Researcher: The target is a DUF4397 domain-containing protein from Haloferax. Its site combines beta strands with loops rich in proline and glycine.

The target sequence is: MLKSLGATGLLLAGGVTTAAARPGGVAAGDARFRVGHFSPDAPPVDVYVNGDPFPGLQGVPFGVLSDYFTVPAGTYQVEVTPAGDPSTVVIDASVTLRRNRDYTVAATDVLDDITPVVLTDTNRPAPYGKARVRVAHFSPDAPEVDIVVKDGPTLFSGLAFGDVSHYETVPAGTYDLQVVLSSDESVVLDLPGTTLEGGRTYSVFAIGFALGGSPGFSVLPVVDAVSPARERPSNGNPSNGNVCRVR

The starting minibinder, of 64 residues, is: MKIKYNARPLKFSLDVNGVPQDRYIRLTEMVEKIDEDGNIYYVFRYEDVETGEILEYEWYPRKR

Predicted structure:
Amino acid sequence: MLKSLGATGLLLAGGVTTAAARPGGVAAGDARFRVGHFSPDAPPVDVYVNGDPFPGLQGVPFGVLSDYFTVPAGTYQVEVTPAGDPSTVVIDASVTLRRNRDYTVAATDVLDDITPVVLTDTNRPAPYGKARVRVAHFSPDAPEVDIVVKDGPTLFSGLAFGDVSHYETVPAGTYDLQVVLSSDESVVLDLPGTTLEGGRTYSVFAIGFALGGSPGFSVLPVVDAVSPARERPSNGNPSNGNVCRVR
Amino acid sequence: MKIKYNARPLKFSLDVNGVPQDRYIRLTEMVEKIDEDGNIYYVFRYEDVETGEILEYEWYPRKR
């Protein structure tokens, strides 16, 4: 049986763009972006940047978040189409990428209301012994949810569709997490044995249909910024805070 | 119906047995199918370019 890419709970690794993955003609740019397809009833999509197909962003299926691409800082016209159908533009947005910033550009909501969301990703390592985590609620039919440790504390509360939390710092470790309804704490999804590694920054996306649609509700944890080179954000410039030698 | 694609690989990560692994997948074809109830749906096929594994994504278009 071939694996399904839809509601299979794909885990995305972020934070590394190789030179072979860079678009041709990239100048001395130092913004990075990645694309997430979180529109649960949309087909796989192609991404166009300034009118040209963007290499490495063709046929992006629901539930997938691409690796980072490095591009010059600037303003880009981003168009999204069903894969192989350039005449049907479902997203047409102007996106400004500032230098020394990492971005997640997400297609969200149901296809009829498909909405681009641009997130700024934290590009520095989490403190020693800690993980940095944010949560984005991109499940269009799910009610307000909390993220809790089973038999333990609430880590995030009151997330409605479209909400993106602030980054929170939590102790590194392995957690038995649950997604619960904010209203009555009933469990929507069990996430046993979830490991949050020290020094890592994560984005966690709640995606899919919660109320019986397909693809179903799932949670996609993603490492936002992993940077031996980017963990030293001072390429001759001051760091965005404390010195990066913390473990 | 079957459509062939010549897409560039997309990089992403999968969680395999609790271990994240990077994958490079390339959209190669779409096949139209009919389910047991007579509904048309589409299967998008991808090749993992490092392992040769075939991955599928099923999509039902909206009714109009």

Modeller: Every structure and effect on binding here comes from computation, not experiment. Each candidate is compared with the incumbent, the best design so far.

Researcher: Binder Ser13 pairs backbones with target Leu12 and hydrogen-bonds to Ala13. How would you classify S13Q?

Modeller: Affinity-reducing, by prediction. The pose shifts and Gln13 has no steady contact, perhaps because it is too long for serine's close hydrogen bonding.

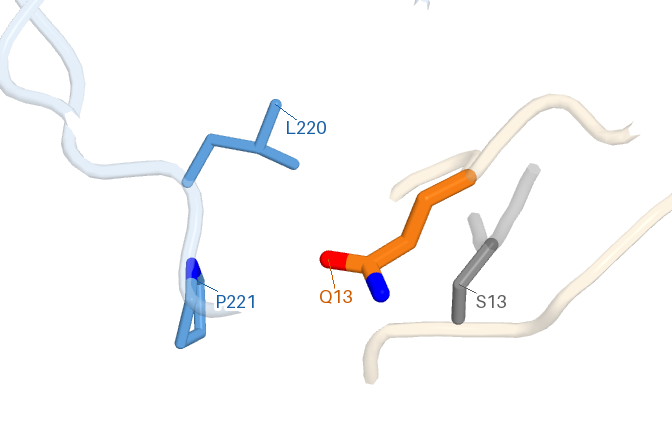
S13Q, with the old binder laid onto the new pose, the old side chain gray, the new orange, and target Leu220 and Pro221 blue. These views use one predicted model apiece and draw its polar contacts as dashes; the discussion ignores those that don't recur across predictions.

Researcher: Binder Leu10 rests against target Val60, Val64 and Ser66. Would L10Y tighten or loosen the grip?

Modeller: Loosen it greatly, the model predicts. No reliable pose emerges; the larger ring may not fit this arrangement.

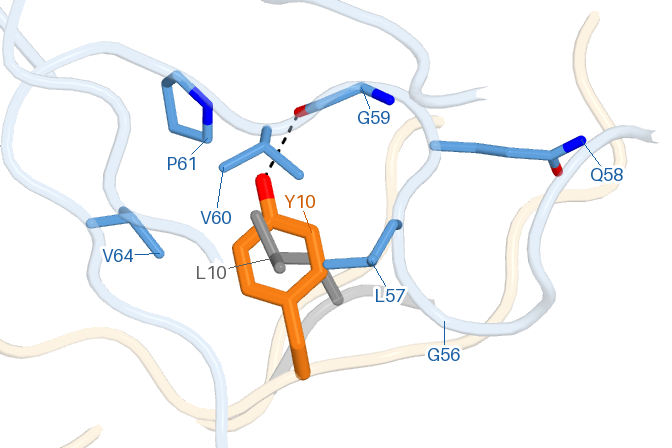
L10Y with target Gly56 through Pro61 and Val64.

Researcher: Binder Trp59 hydrogen-bonds to the target's Asp41 backbone and covers Ala42 and Pro43. How does W59V affect the bound state?

Modeller: The modelled bound state is strongly destabilised, with no dependable placement. Valine lacks both the broad ring and its hydrogen-bond donor, and either loss could matter.

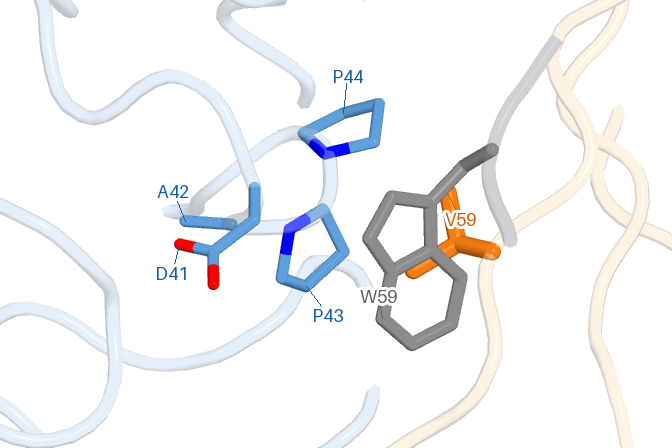
W59V with target Asp41 through Pro44.

Researcher: Binder Asp15 touches target Leu11. What is the effect of D15N?

Modeller: Positive, and predicted to be large. The binder sits differently: Asn15 hydrogen-bonds to the target's Val219 backbone, and binder Phe12 leaves target Leu10 and Leu12 to settle around Val64. Removing the charge probably makes this position easier to bury. This candidate becomes the incumbent.

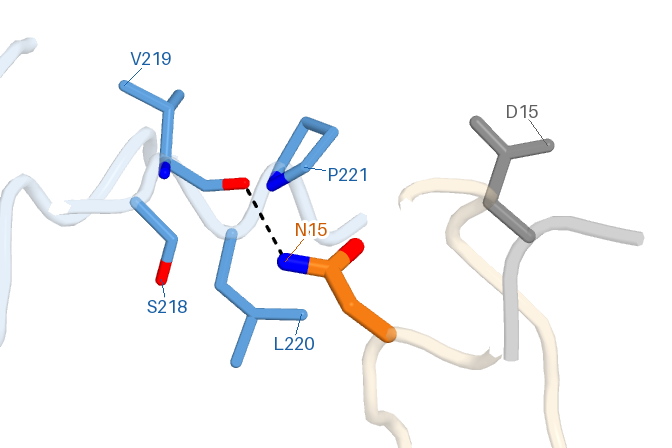
D15N with target Ser218 through Pro221, the old binder laid onto the new pose.

Researcher: Binder Phe12 now contacts target Leu57, Val60, Val64, Leu65 and Ser66, while binder Leu27 grazes target Gln58 and Gly59. How would you classify F12D with L27D?

Modeller: Strongly affinity-reducing in the prediction, with no trustworthy pose. Carboxylates are probably costly to bury on this largely nonpolar surface, though neither substitution can be blamed alone.

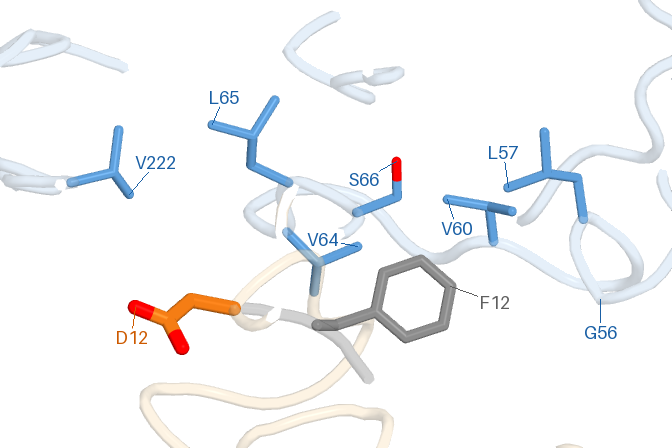
F12D laid onto the earlier pose, with target Leu57, Val60 and Val64.

Researcher: Binder Leu14 touches target Val64, and binder Tyr57 meets target Pro44, Pro61 and Phe62. Would L14M with Y57F tighten or loosen the grip?

Modeller: Neither is expected, so the incumbent stays. The pose shifts, but Met14 keeps target Val64 and Phe57 keeps target Pro61. Similar hydrophobic side chains seem to serve about equally.

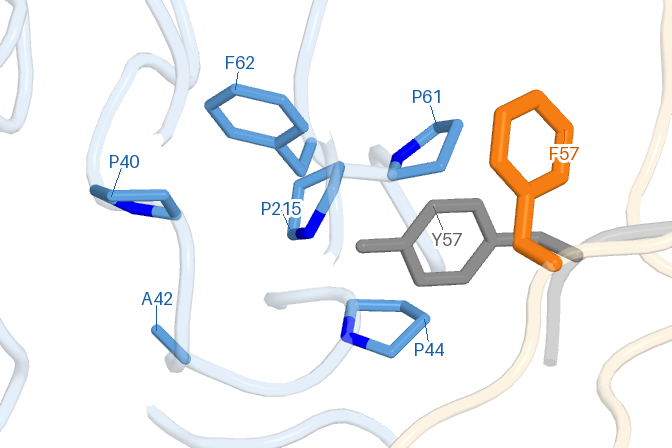
Y57F with target Pro44, Pro61 and Phe62.

Researcher: L14A shortens that leucine beside target Val64, and E32K changes binder Glu32, which has no steady contact. What happens to the bound state?

Modeller: It is predicted to be destabilised. The binder adopts another pose, where neither new residue holds the target. Lost packing at position 14 is a plausible cause, but the charge reversal may contribute.

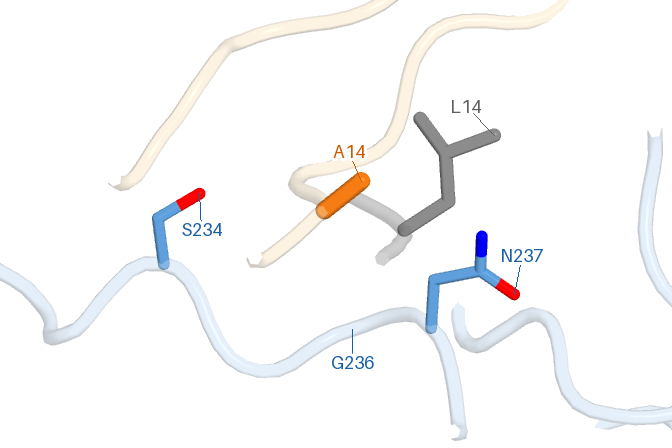
L14A with target Ser234, Gly236 and Asn237, the old binder laid onto the new pose.

Researcher: Binder Met1 makes no lasting contact, while binder Arg62 forms salt bridges with target Asp41 and Asp112. What is the effect of M1N with R62F?

Modeller: Strongly negative, as computed. Neither replacement engages the target, and the pose shifts. Binder Tyr5 gains target Gly84, but binder Phe12 loses some packing and Asn15 its hydrogen bond. A hydrophobic ring probably suits the acidic patch poorly, although R62F is not isolated here.

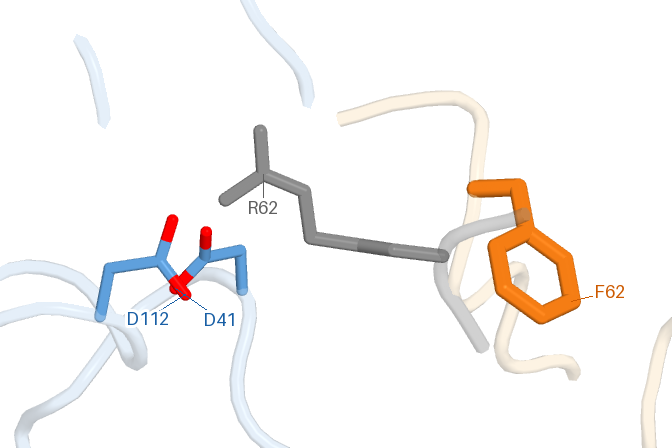
R62F with target Asp41 and Asp112.

Researcher: Binder Tyr46 lies against target Gly59 and Pro61 and hydrogen-bonds to the Gly59 backbone. How would you classify Y46I?

Modeller: Sharply affinity-reducing, by prediction, and the pose becomes uncertain. Isoleucine has neither the flat ring nor the hydroxyl, which suggests that this loop favors tyrosine's combination.

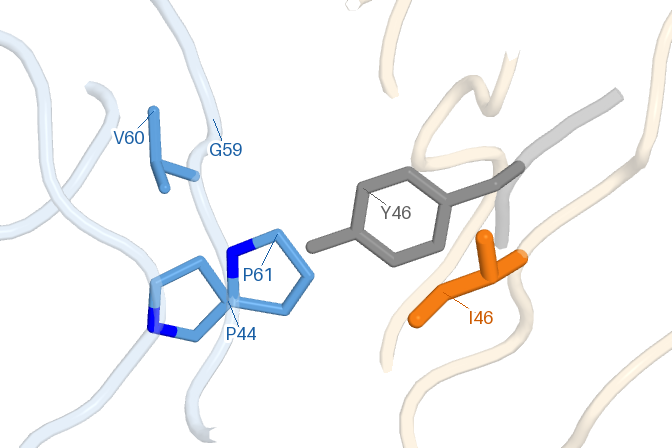
Y46I with target Pro44 and Gly59 through Pro61.

Researcher: Binder Leu10 now touches target Gly56, Leu57 and Phe69, and binder Asn15 bonds to target Val219. Would L10Y with N15L tighten or loosen the grip?

Modeller: Tighten it, the model predicts, and both pass into the new incumbent. In a shifted pose, Tyr10 contacts target Gly56, Ser66, Asp67 and Phe69 and hydrogen-bonds to the Tyr68 backbone. Leu15 trades a hydrogen bond for packing against target Leu220. L10Y alone fares badly in the starting design, so the changed pose or Leu15 may be what accommodates it. The credit cannot be divided.

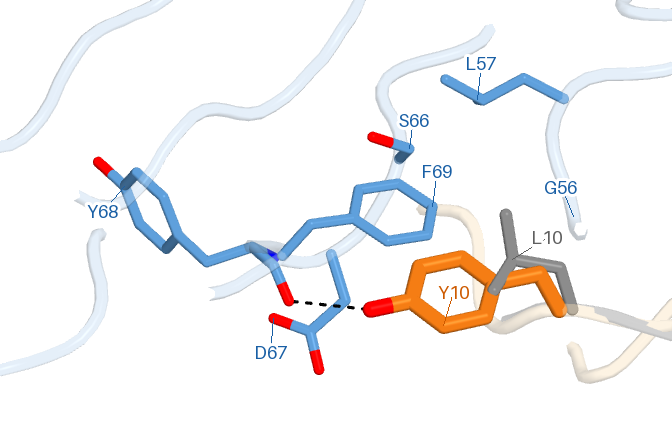
L10Y with target Gly56, Leu57 and Ser66 through Phe69.

Researcher: Binder Pro20 sits against target Pro221, and binder Tyr57 against target Pro44, Pro61 and Phe62. How do P20F and Y57W together affect the bound state?

Modeller: They greatly destabilise it in the model. Phe20 only brushes target Pro221, while Trp57 touches target Pro61 and bonds to the Phe62 backbone. The pose shifts, and binder Tyr10 loses target Ser66, Asp67 and Tyr68. Either bulkier residue may be displacing the binder.

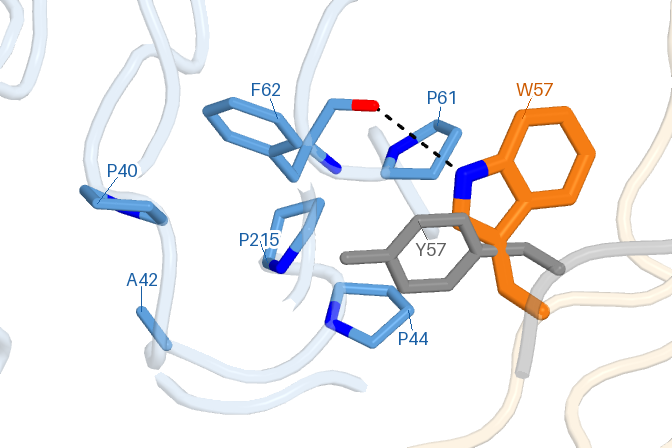
Y57W with target Pro44, Pro61 and Phe62.

Researcher: What is the effect of Y57V alone, removing the ring from those target prolines and Phe62?

Modeller: Neutral, by prediction, and it is not carried forward. Val57 scarcely reaches target Pro61, so the ring's contacts apparently add little.

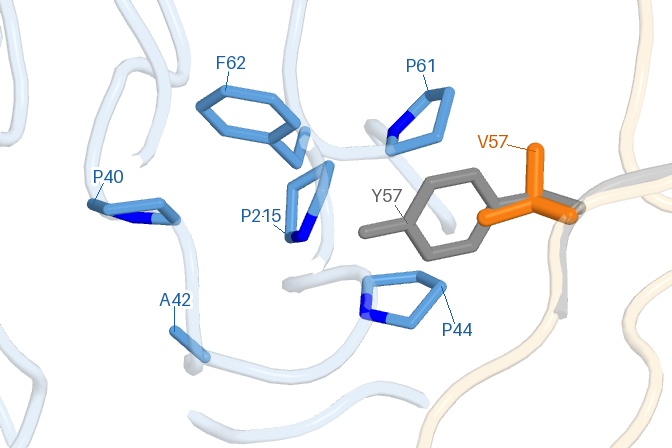
Y57V with target Pro44, Pro61 and Phe62.

Researcher: Binder Ser13 now pairs backbones with target Leu65 and touches Val222. How would you classify S13M?

Modeller: Strongly affinity-reducing, as modelled. Met13 keeps the pairing and contacts target Leu220 instead, while binder Arg62 gains packing with target Asp41. These contacts don't explain so large a drop, though glutamine's result also suggests a preference for a small residue.

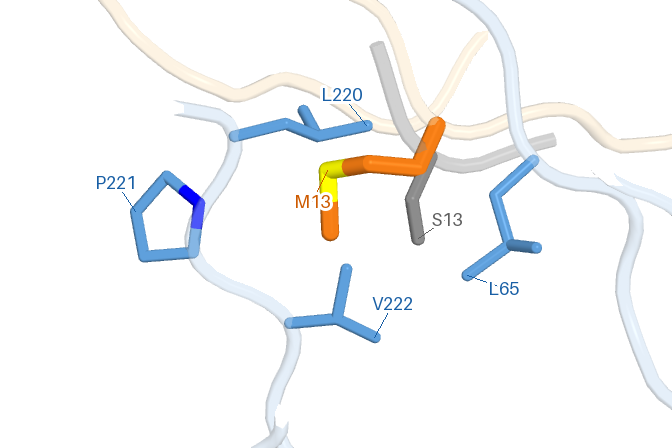
S13M with target Leu65 and Leu220 through Val222.

Researcher: Binder Phe12 covers the target patch around Val60 and Val64, and binder Trp59 holds target Asp41 through Pro43. Would F12Y with W59L tighten or loosen the grip?

Modeller: Loosen it considerably, by prediction. Tyr12 bonds to the target's Gly56 backbone but loses Leu57, and Leu59 packs without tryptophan's hydrogen bond. As the pose shifts, binder Tyr46 and Tyr57 lose some packing despite gains elsewhere. W59V makes the missing tryptophan a suspect, but F12Y may contribute.

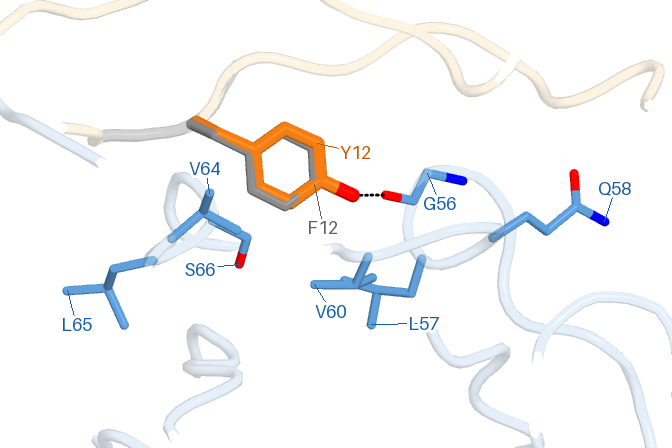
F12Y with target Gly56, Leu57, Val60 and Val64.

Researcher: F12S removes the ring from that patch, and R62H replaces the binder arginine now salt-bridged only to target Asp112. What happens to the bound state?

Modeller: It is essentially unaltered in the prediction, so the incumbent stays. Ser12 skims target Val64 through Ser66, and His62 has no steady partner. Binder Tyr10 moves from target Ser66 through Tyr68 to Gly59 and Val60, and binder Arg8 gains target Gly56. That rearrangement may compensate; neither the ring nor the salt bridge appears indispensable.

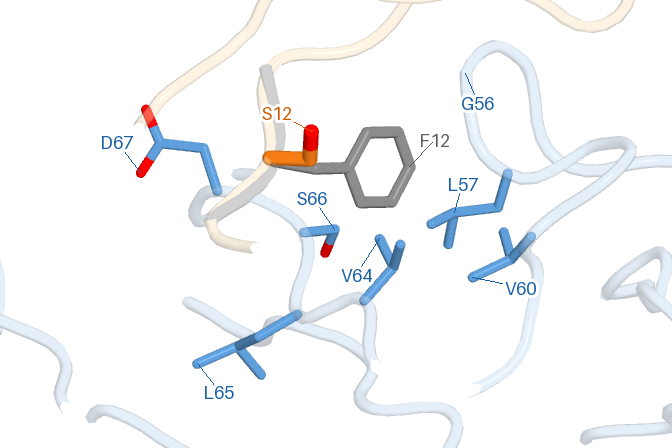
F12S with target Val60 and Val64 through Asp67.

Researcher: Binder Tyr10 spans target Gly56 and Ser66 through Phe69, beside the patch under binder Phe12. What is the effect of Y10V with F12I?

Modeller: Negative, as computed. Val10 keeps only target Gly56 and Phe69, Ile12 loses target Leu57 and Val60, and binder Leu27 leaves target Gly59. Shrinking both rings may leave neither position able to cover for the other.

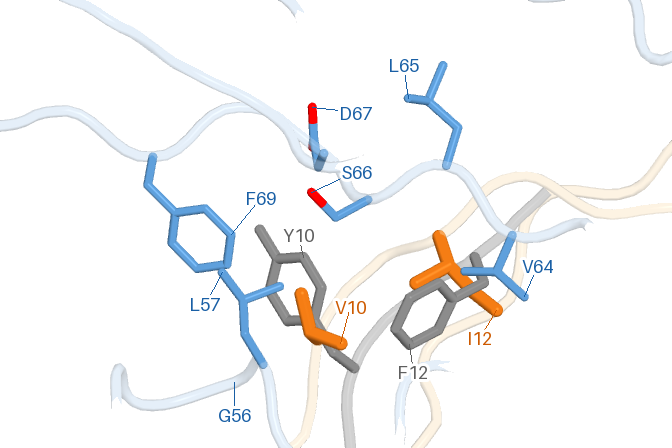
Y10V and F12I with target Gly56, Leu57, Val64 through Asp67, and Phe69.

Researcher: Which design ranks best overall?

Modeller: The one carrying L10Y and D15L relative to the start, the latter by way of asparagine. It is predicted to bind far better than the starting design, with a confidently modelled interface.

Its sequence is: MKIKYNARPYKFSLLVNGVPQDRYIRLTEMVEKIDEDGNIYYVFRYEDVETGEILEYEWYPRKR

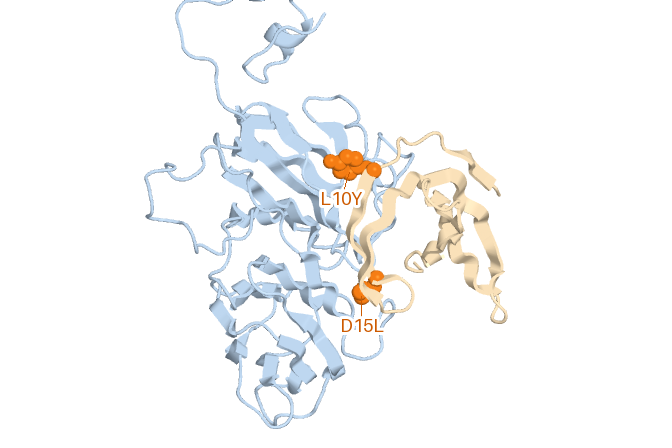
The final complex, with the target pale blue, the binder pale orange, and binder Tyr10 and Leu15 as orange spheres.

Researcher: What does this target want from a binder?

Modeller: The predictions favor a binder strand whose Lys11 and Ser13 pair backbones with target Asp67 and Leu65. Along it they favor small serine at 13, leucine or methionine at 14 against target Val64, and an uncharged residue at 15, best as leucine together with tyrosine at 10. Against the target's loops, they favor binder Tyr46 and Trp59, aromatics that both pack and hydrogen-bond to exposed backbone.

Binder position 57 tolerates phenylalanine or valine, and Phe12 and Arg62 can give way together to serine and histidine. The predictions disfavor long side chains at 13 and aliphatic replacements at 46 or 59. On the less certain evidence of paired substitutions, they also disfavor acids at 12 and 27, added bulk at 20 and 57, phenylalanine at 62, and shrinking 10 and 12 together.